# Reading a nanobody's interface with an HPt domain-containing protein

The target is an HPt domain-containing protein from Pseudomonadota.

Target sequence: MYCVEELEQQPLIDSDQWGRLQSELGLEMLREFSLEFFEETREIWMVPNFNPFSFEEKAFKSMAHRSAGAAGTIGFKKLRYAFLCLEHTTVSDHTARALELMNTTFNETQQWVETTTQS

Starting nanobody, numbered sequentially along the chain: EVQLVESGGGVVQPGGSLRLSCAASGFTFSDYNMYWYRQAAGIERELIASISDKGRTNYVDSVKGRFTISRDNSENTMYLQMNSLRAEDTGLYYCAASSDVAGAFNRGYINYWGQGTLVTVSS

All structures and binding effects here are inferred by computation, not observed in experiments.

## CDR2 and the acidic surface

Problem: Is the nanobody's Lys54→Asp mutant a stronger or weaker binder than its parent, the starting design?

Solution: Weaker, by prediction. Lys54 in CDR2 forms a salt bridge with target Glu43, whereas the mutant cannot be placed reliably. Aspartate probably turns that attraction into repulsion, and the lysine stays.

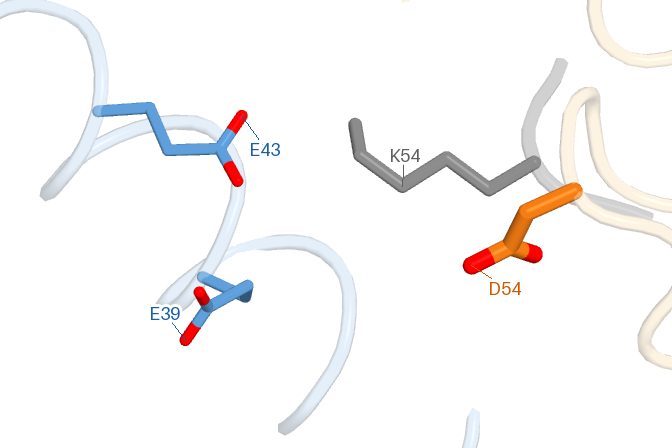
Lys54→Asp beside target Glu39 and Glu43, with the old side chain gray, the new one orange and target residues blue. Each close-up shows one of several predicted models, with close polar atoms joined by dashes; a bond that most other predictions lack is treated as absent in the text.

## Around target Phe33

Problem: Is the Ala104→Val mutant likely to gain or lose affinity?

Solution: It is predicted to gain. Ala104 in CDR3 touches target Phe33, and valine also reaches Leu25, plausibly covering more hydrophobic surface. Elsewhere, binder Leu47 picks up target Met29, and binder Asp100 pairs with target Arg66. This mutant becomes the parent.

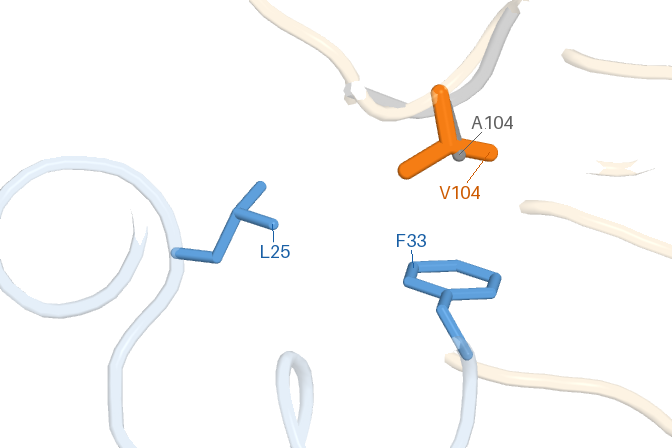
Ala104→Val with target Leu25 and Phe33.

Problem: If Phe105→Leu were the only difference from the parent, would binding remain the same?

Solution: No, predicted binding falls sharply. Phe105 in CDR3 nestles among target Leu21, Leu25, Leu30, Phe33, Thr73 and Ile74. The mutant has no dependable pose, perhaps because leucine, though hydrophobic, cannot fill this pocket as the ring does.

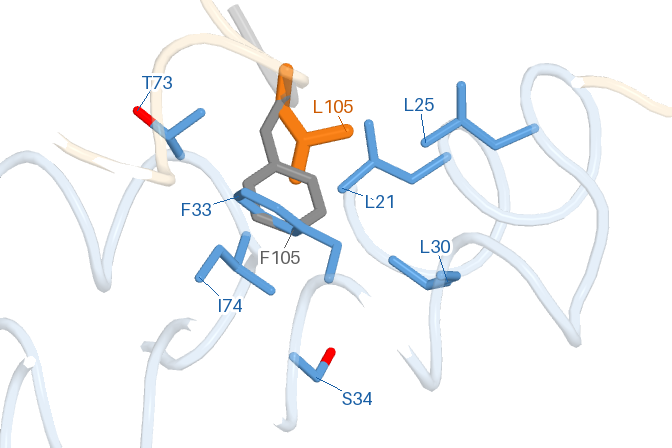
Phe105→Leu among target Leu21, Leu25, Leu30, Phe33, Thr73 and Ile74.

Problem: What is the likely effect of Asn58→Asp?

Solution: A large loss in computed binding. Asn58 in CDR2 rests against target Phe33, while the mutant's placement is uncertain. The side chains are nearly the same shape, so the likely trouble is a negative charge beside an acidic helix.

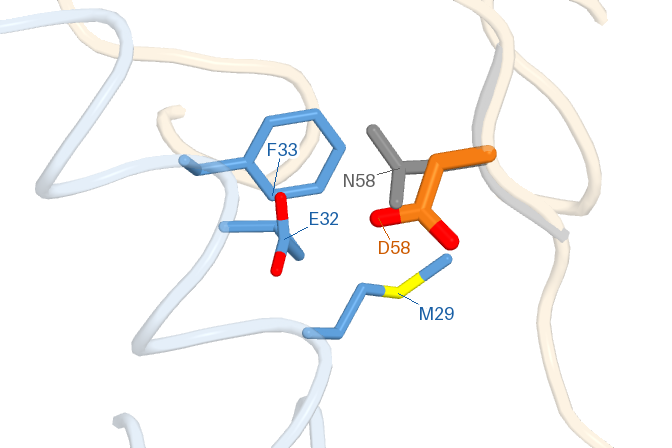
Asn58→Asp, overlaid on the parent's pose, near target Met29, Glu32 and Phe33.

## CDR1 and the start of CDR3

Problem: Before Asn33→Lys goes on the order sheet, does it hurt binding?

Solution: No, it is predicted to help. Asn33 in CDR1 only grazes target Glu36 and Glu40, but the longer, positive lysine forms salt bridges with them. That apparently outweighs the losses: binder Asp100 releases target Arg66, and binder Val101 gives up its packing and backbone hydrogen bond with target Glu40. Binder Ala102 also gains target Thr73. The parent is now Asn33→Lys/Ala104→Val.

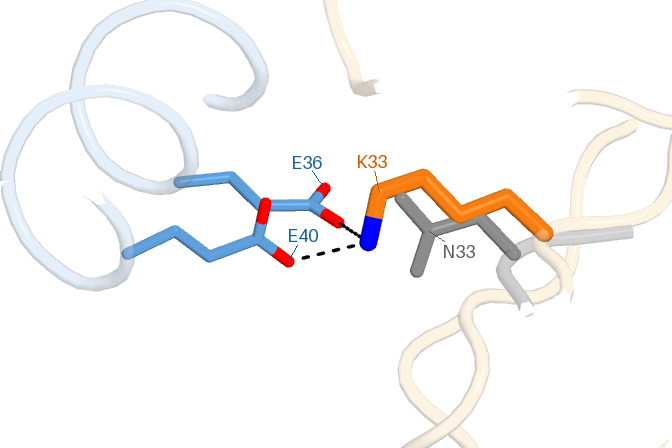
Asn33→Lys with target Glu36 and Glu40.

Problem: Does the Asp100→Thr mutant bind more strongly or more weakly than the parent?

Solution: Far more weakly, as modelled. In this parent, Asp100 of CDR3 merely brushes target Ala70, yet the mutant finds no convincing pose. The contacts do not explain so large an effect.

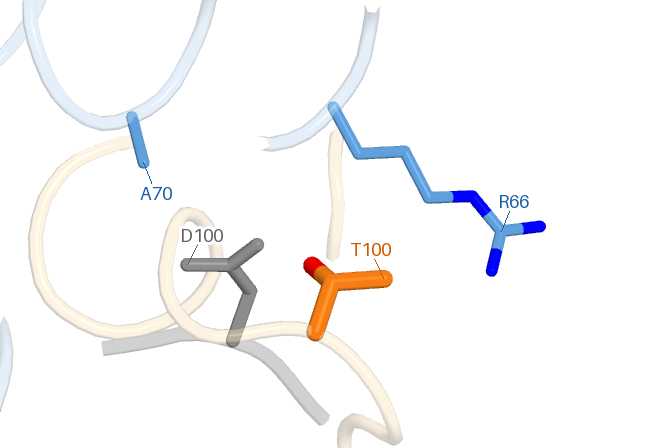
Asp100→Thr near target Arg66 and Ala70.

Problem: Should we expect Val101→Tyr to gain or lose affinity?

Solution: Expect a large loss. Val101 in CDR3 lies against target Phe33, Glu36 and Phe37. Tyrosine adds a hydrogen bond to Glu36 but leaves Phe37. Binder Lys33 also loses its bridge to target Glu36, while binder Ala102 and Val104 part from target Thr73 and Leu25, respectively. The bulky ring seems to unsettle its neighbours.

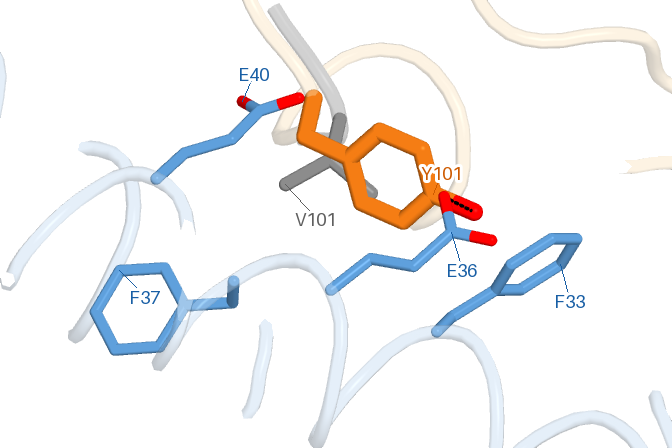
Val101→Tyr with target Phe33, Glu36, Phe37 and Glu40.

## The hydrophobic pocket and its rim

Problem: With Phe105→His as the only substitution in the parent, would binding hold steady?

Solution: No, it is predicted to drop steeply. Phenylalanine's snug seat in the target pocket gives way to an uncertain pose. Histidine keeps a ring, but probably one too small and polar for these surroundings.

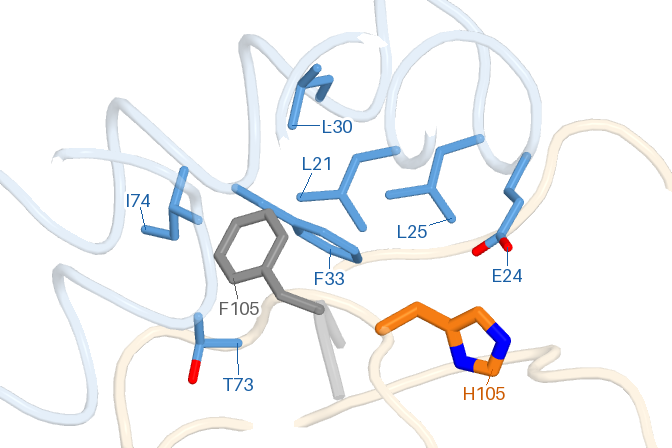
Phe105→His among target Leu21, Leu25, Leu30, Phe33 and Ile74.

Problem: What is Asn58→Arg likely to do?

Solution: Little, as predicted binding is about unchanged. Arginine keeps the contact with target Phe33, leans on Glu32 and bridges to Glu36, while binder Tyr109 gains target Gly69. The cost of ordering and desolvating a long side chain may cancel these gains. The parent keeps Asn58.

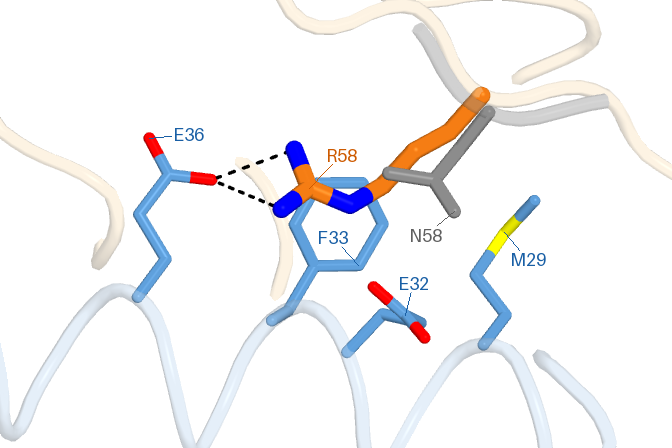
Asn58→Arg with target Met29, Glu32, Phe33 and Glu36.

Problem: Before we order Phe105→Tyr, does it harm binding?

Solution: Yes, modelled binding suffers badly. Tyrosine retains phenylalanine's pocket contacts and adds hydrogen bonds to the backbone of target Phe33 and Ser34, though binder Tyr109 loses target Thr73. Burying the hydroxyl may cost more than those bonds repay.

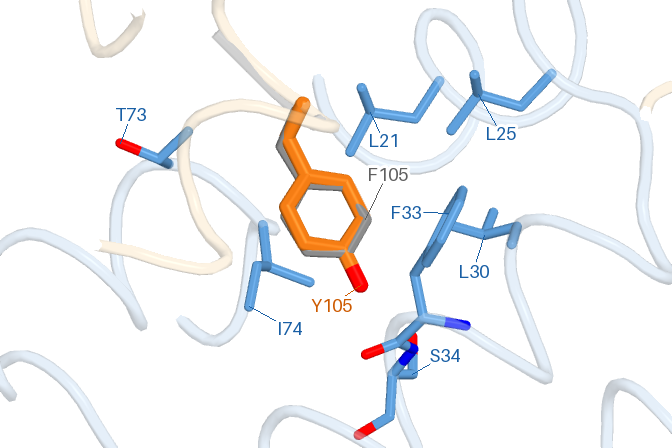
Phe105→Tyr among target Leu21, Leu25, Leu30, Phe33, Ser34 and Ile74.

## The flanks of the interface

Problem: Is Tyr109→Ala stronger or weaker than the parent?

Solution: It is computed to be weaker. Tyr109 in CDR3 rests on target Thr73, whereas alanine makes no lasting contact, presumably being too short. Binder Val104 also slips off target Leu25.

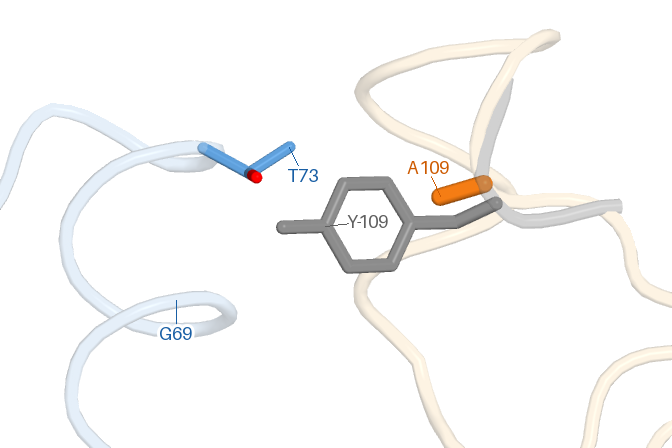
Tyr109→Ala near target Gly69 and Thr73.

Problem: Is affinity likely to rise or fall with Ser50→Glu?

Solution: It is predicted to fall a long way. The small Ser50 of CDR2 sits against target Phe33, and with glutamate no trustworthy complex emerges. Extra bulk and negative charge probably both fit poorly beside that ring and the target's glutamates.

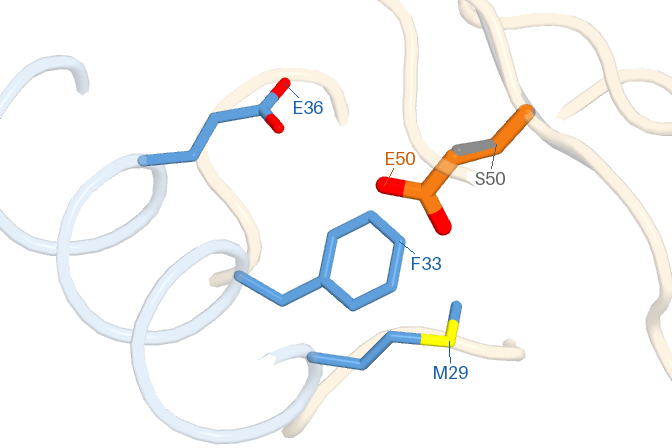
Ser50→Glu, overlaid on the parent's pose, near target Met29, Phe33 and Glu36.

Problem: If Tyr109→Trp were the sole difference from the parent, would binding stay the same?

Solution: No, predicted binding rises greatly. Tyrosine touches target Thr73, while tryptophan spreads across Arg66, Gly69, Ala70 and Thr73. Glycine and alanine leave a shallow patch on a helix, which plausibly suits the broad indole ring. Binder Asp100 also regains its salt bridge with target Arg66. Trp109 joins the parent.

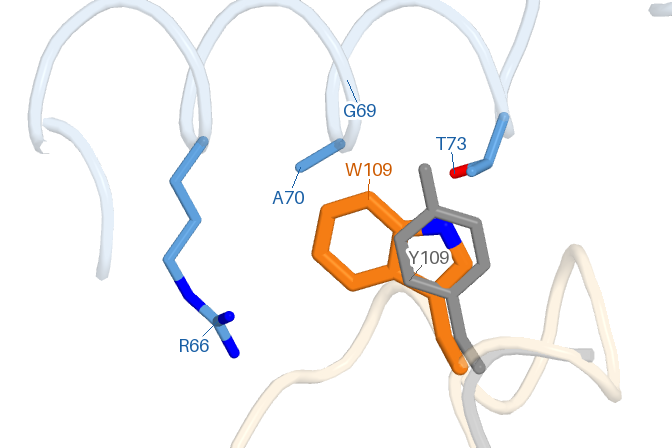
Tyr109→Trp with target Arg66, Gly69, Ala70 and Thr73.

## Around target Glu36

Problem: What effect should we expect from Val104→Glu?

Solution: A large predicted loss of binding. Glutamate keeps valine's contact with target Phe33 but loses Leu25 and approaches Glu36, which probably repels it. Binder Val101, Phe105 and Trp109 also lose touch with target Phe33, Thr73 and Ala70, respectively.

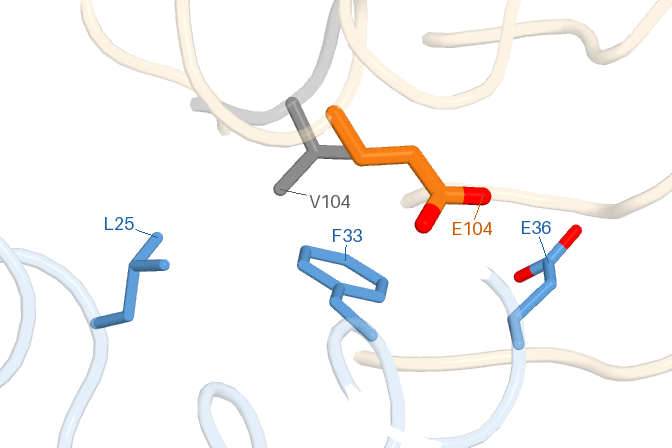
Val104→Glu with target Leu25, Phe33 and Glu36.

Problem: Before Lys33→Glu is sent for synthesis, does it weaken binding?

Solution: Yes, severely, according to the prediction. Binder Lys33 bridges to target Glu36 and Glu40, and the mutant has no well-defined pose. Reversing the charge presumably sets acid against acid.

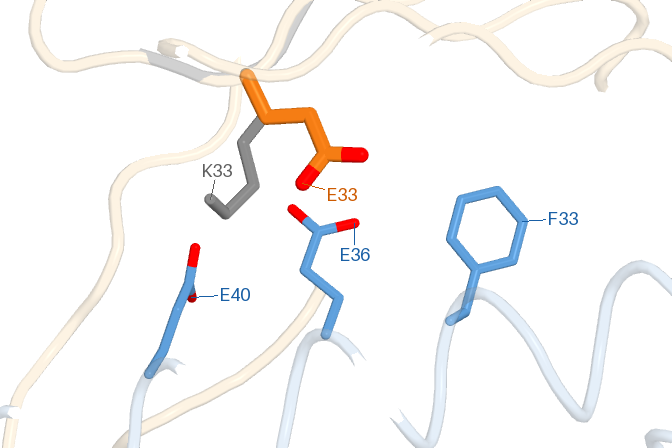
Lys33→Glu, overlaid on the parent's pose, near target Phe33, Glu36 and Glu40.

## The whole interface

The best design overall is Asn33→Lys/Ala104→Val/Tyr109→Trp, predicted to bind far better than the starting nanobody.

Final sequence: EVQLVESGGGVVQPGGSLRLSCAASGFTFSDYKMYWYRQAAGIERELIASISDKGRTNYVDSVKGRFTISRDNSENTMYLQMNSLRAEDTGLYYCAASSDVAGVFNRGWINYWGQGTLVTVSS

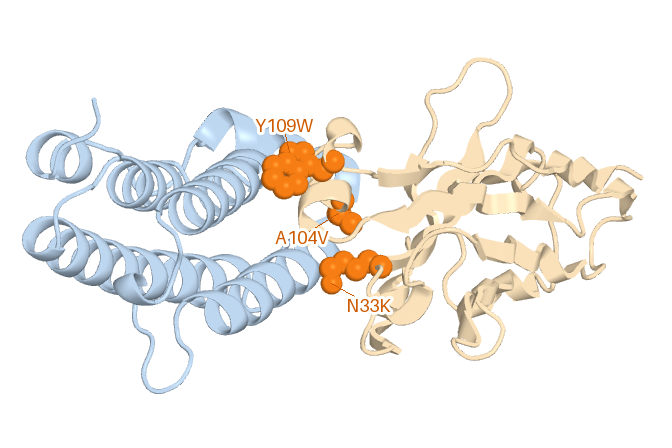
The final complex, with the target pale blue, the binder pale orange and the side chains of Asn33→Lys/Ala104→Val/Tyr109→Trp as orange spheres.

The predictions favor a closely fitted hydrophobic CDR3. Binder position 105 wants phenylalanine in the target's leucine-rich pocket, where leucine, histidine and tyrosine all fare much worse. Valines at binder positions 101 and 104 suit the surface around target Phe33, and tryptophan at 109 covers the target helix from Arg66 to Thr73.

Facing the target's glutamates, they favor lysine at binder positions 33 and 54, although arginine at 58 adds no clear benefit. They disfavor a bulky tyrosine at 101 and acidic side chains at binder positions 33, 50, 54, 58 and 104. Binder Asp100, opposite target Arg66, is an acid worth keeping, so charge is best matched to each patch of the target in turn.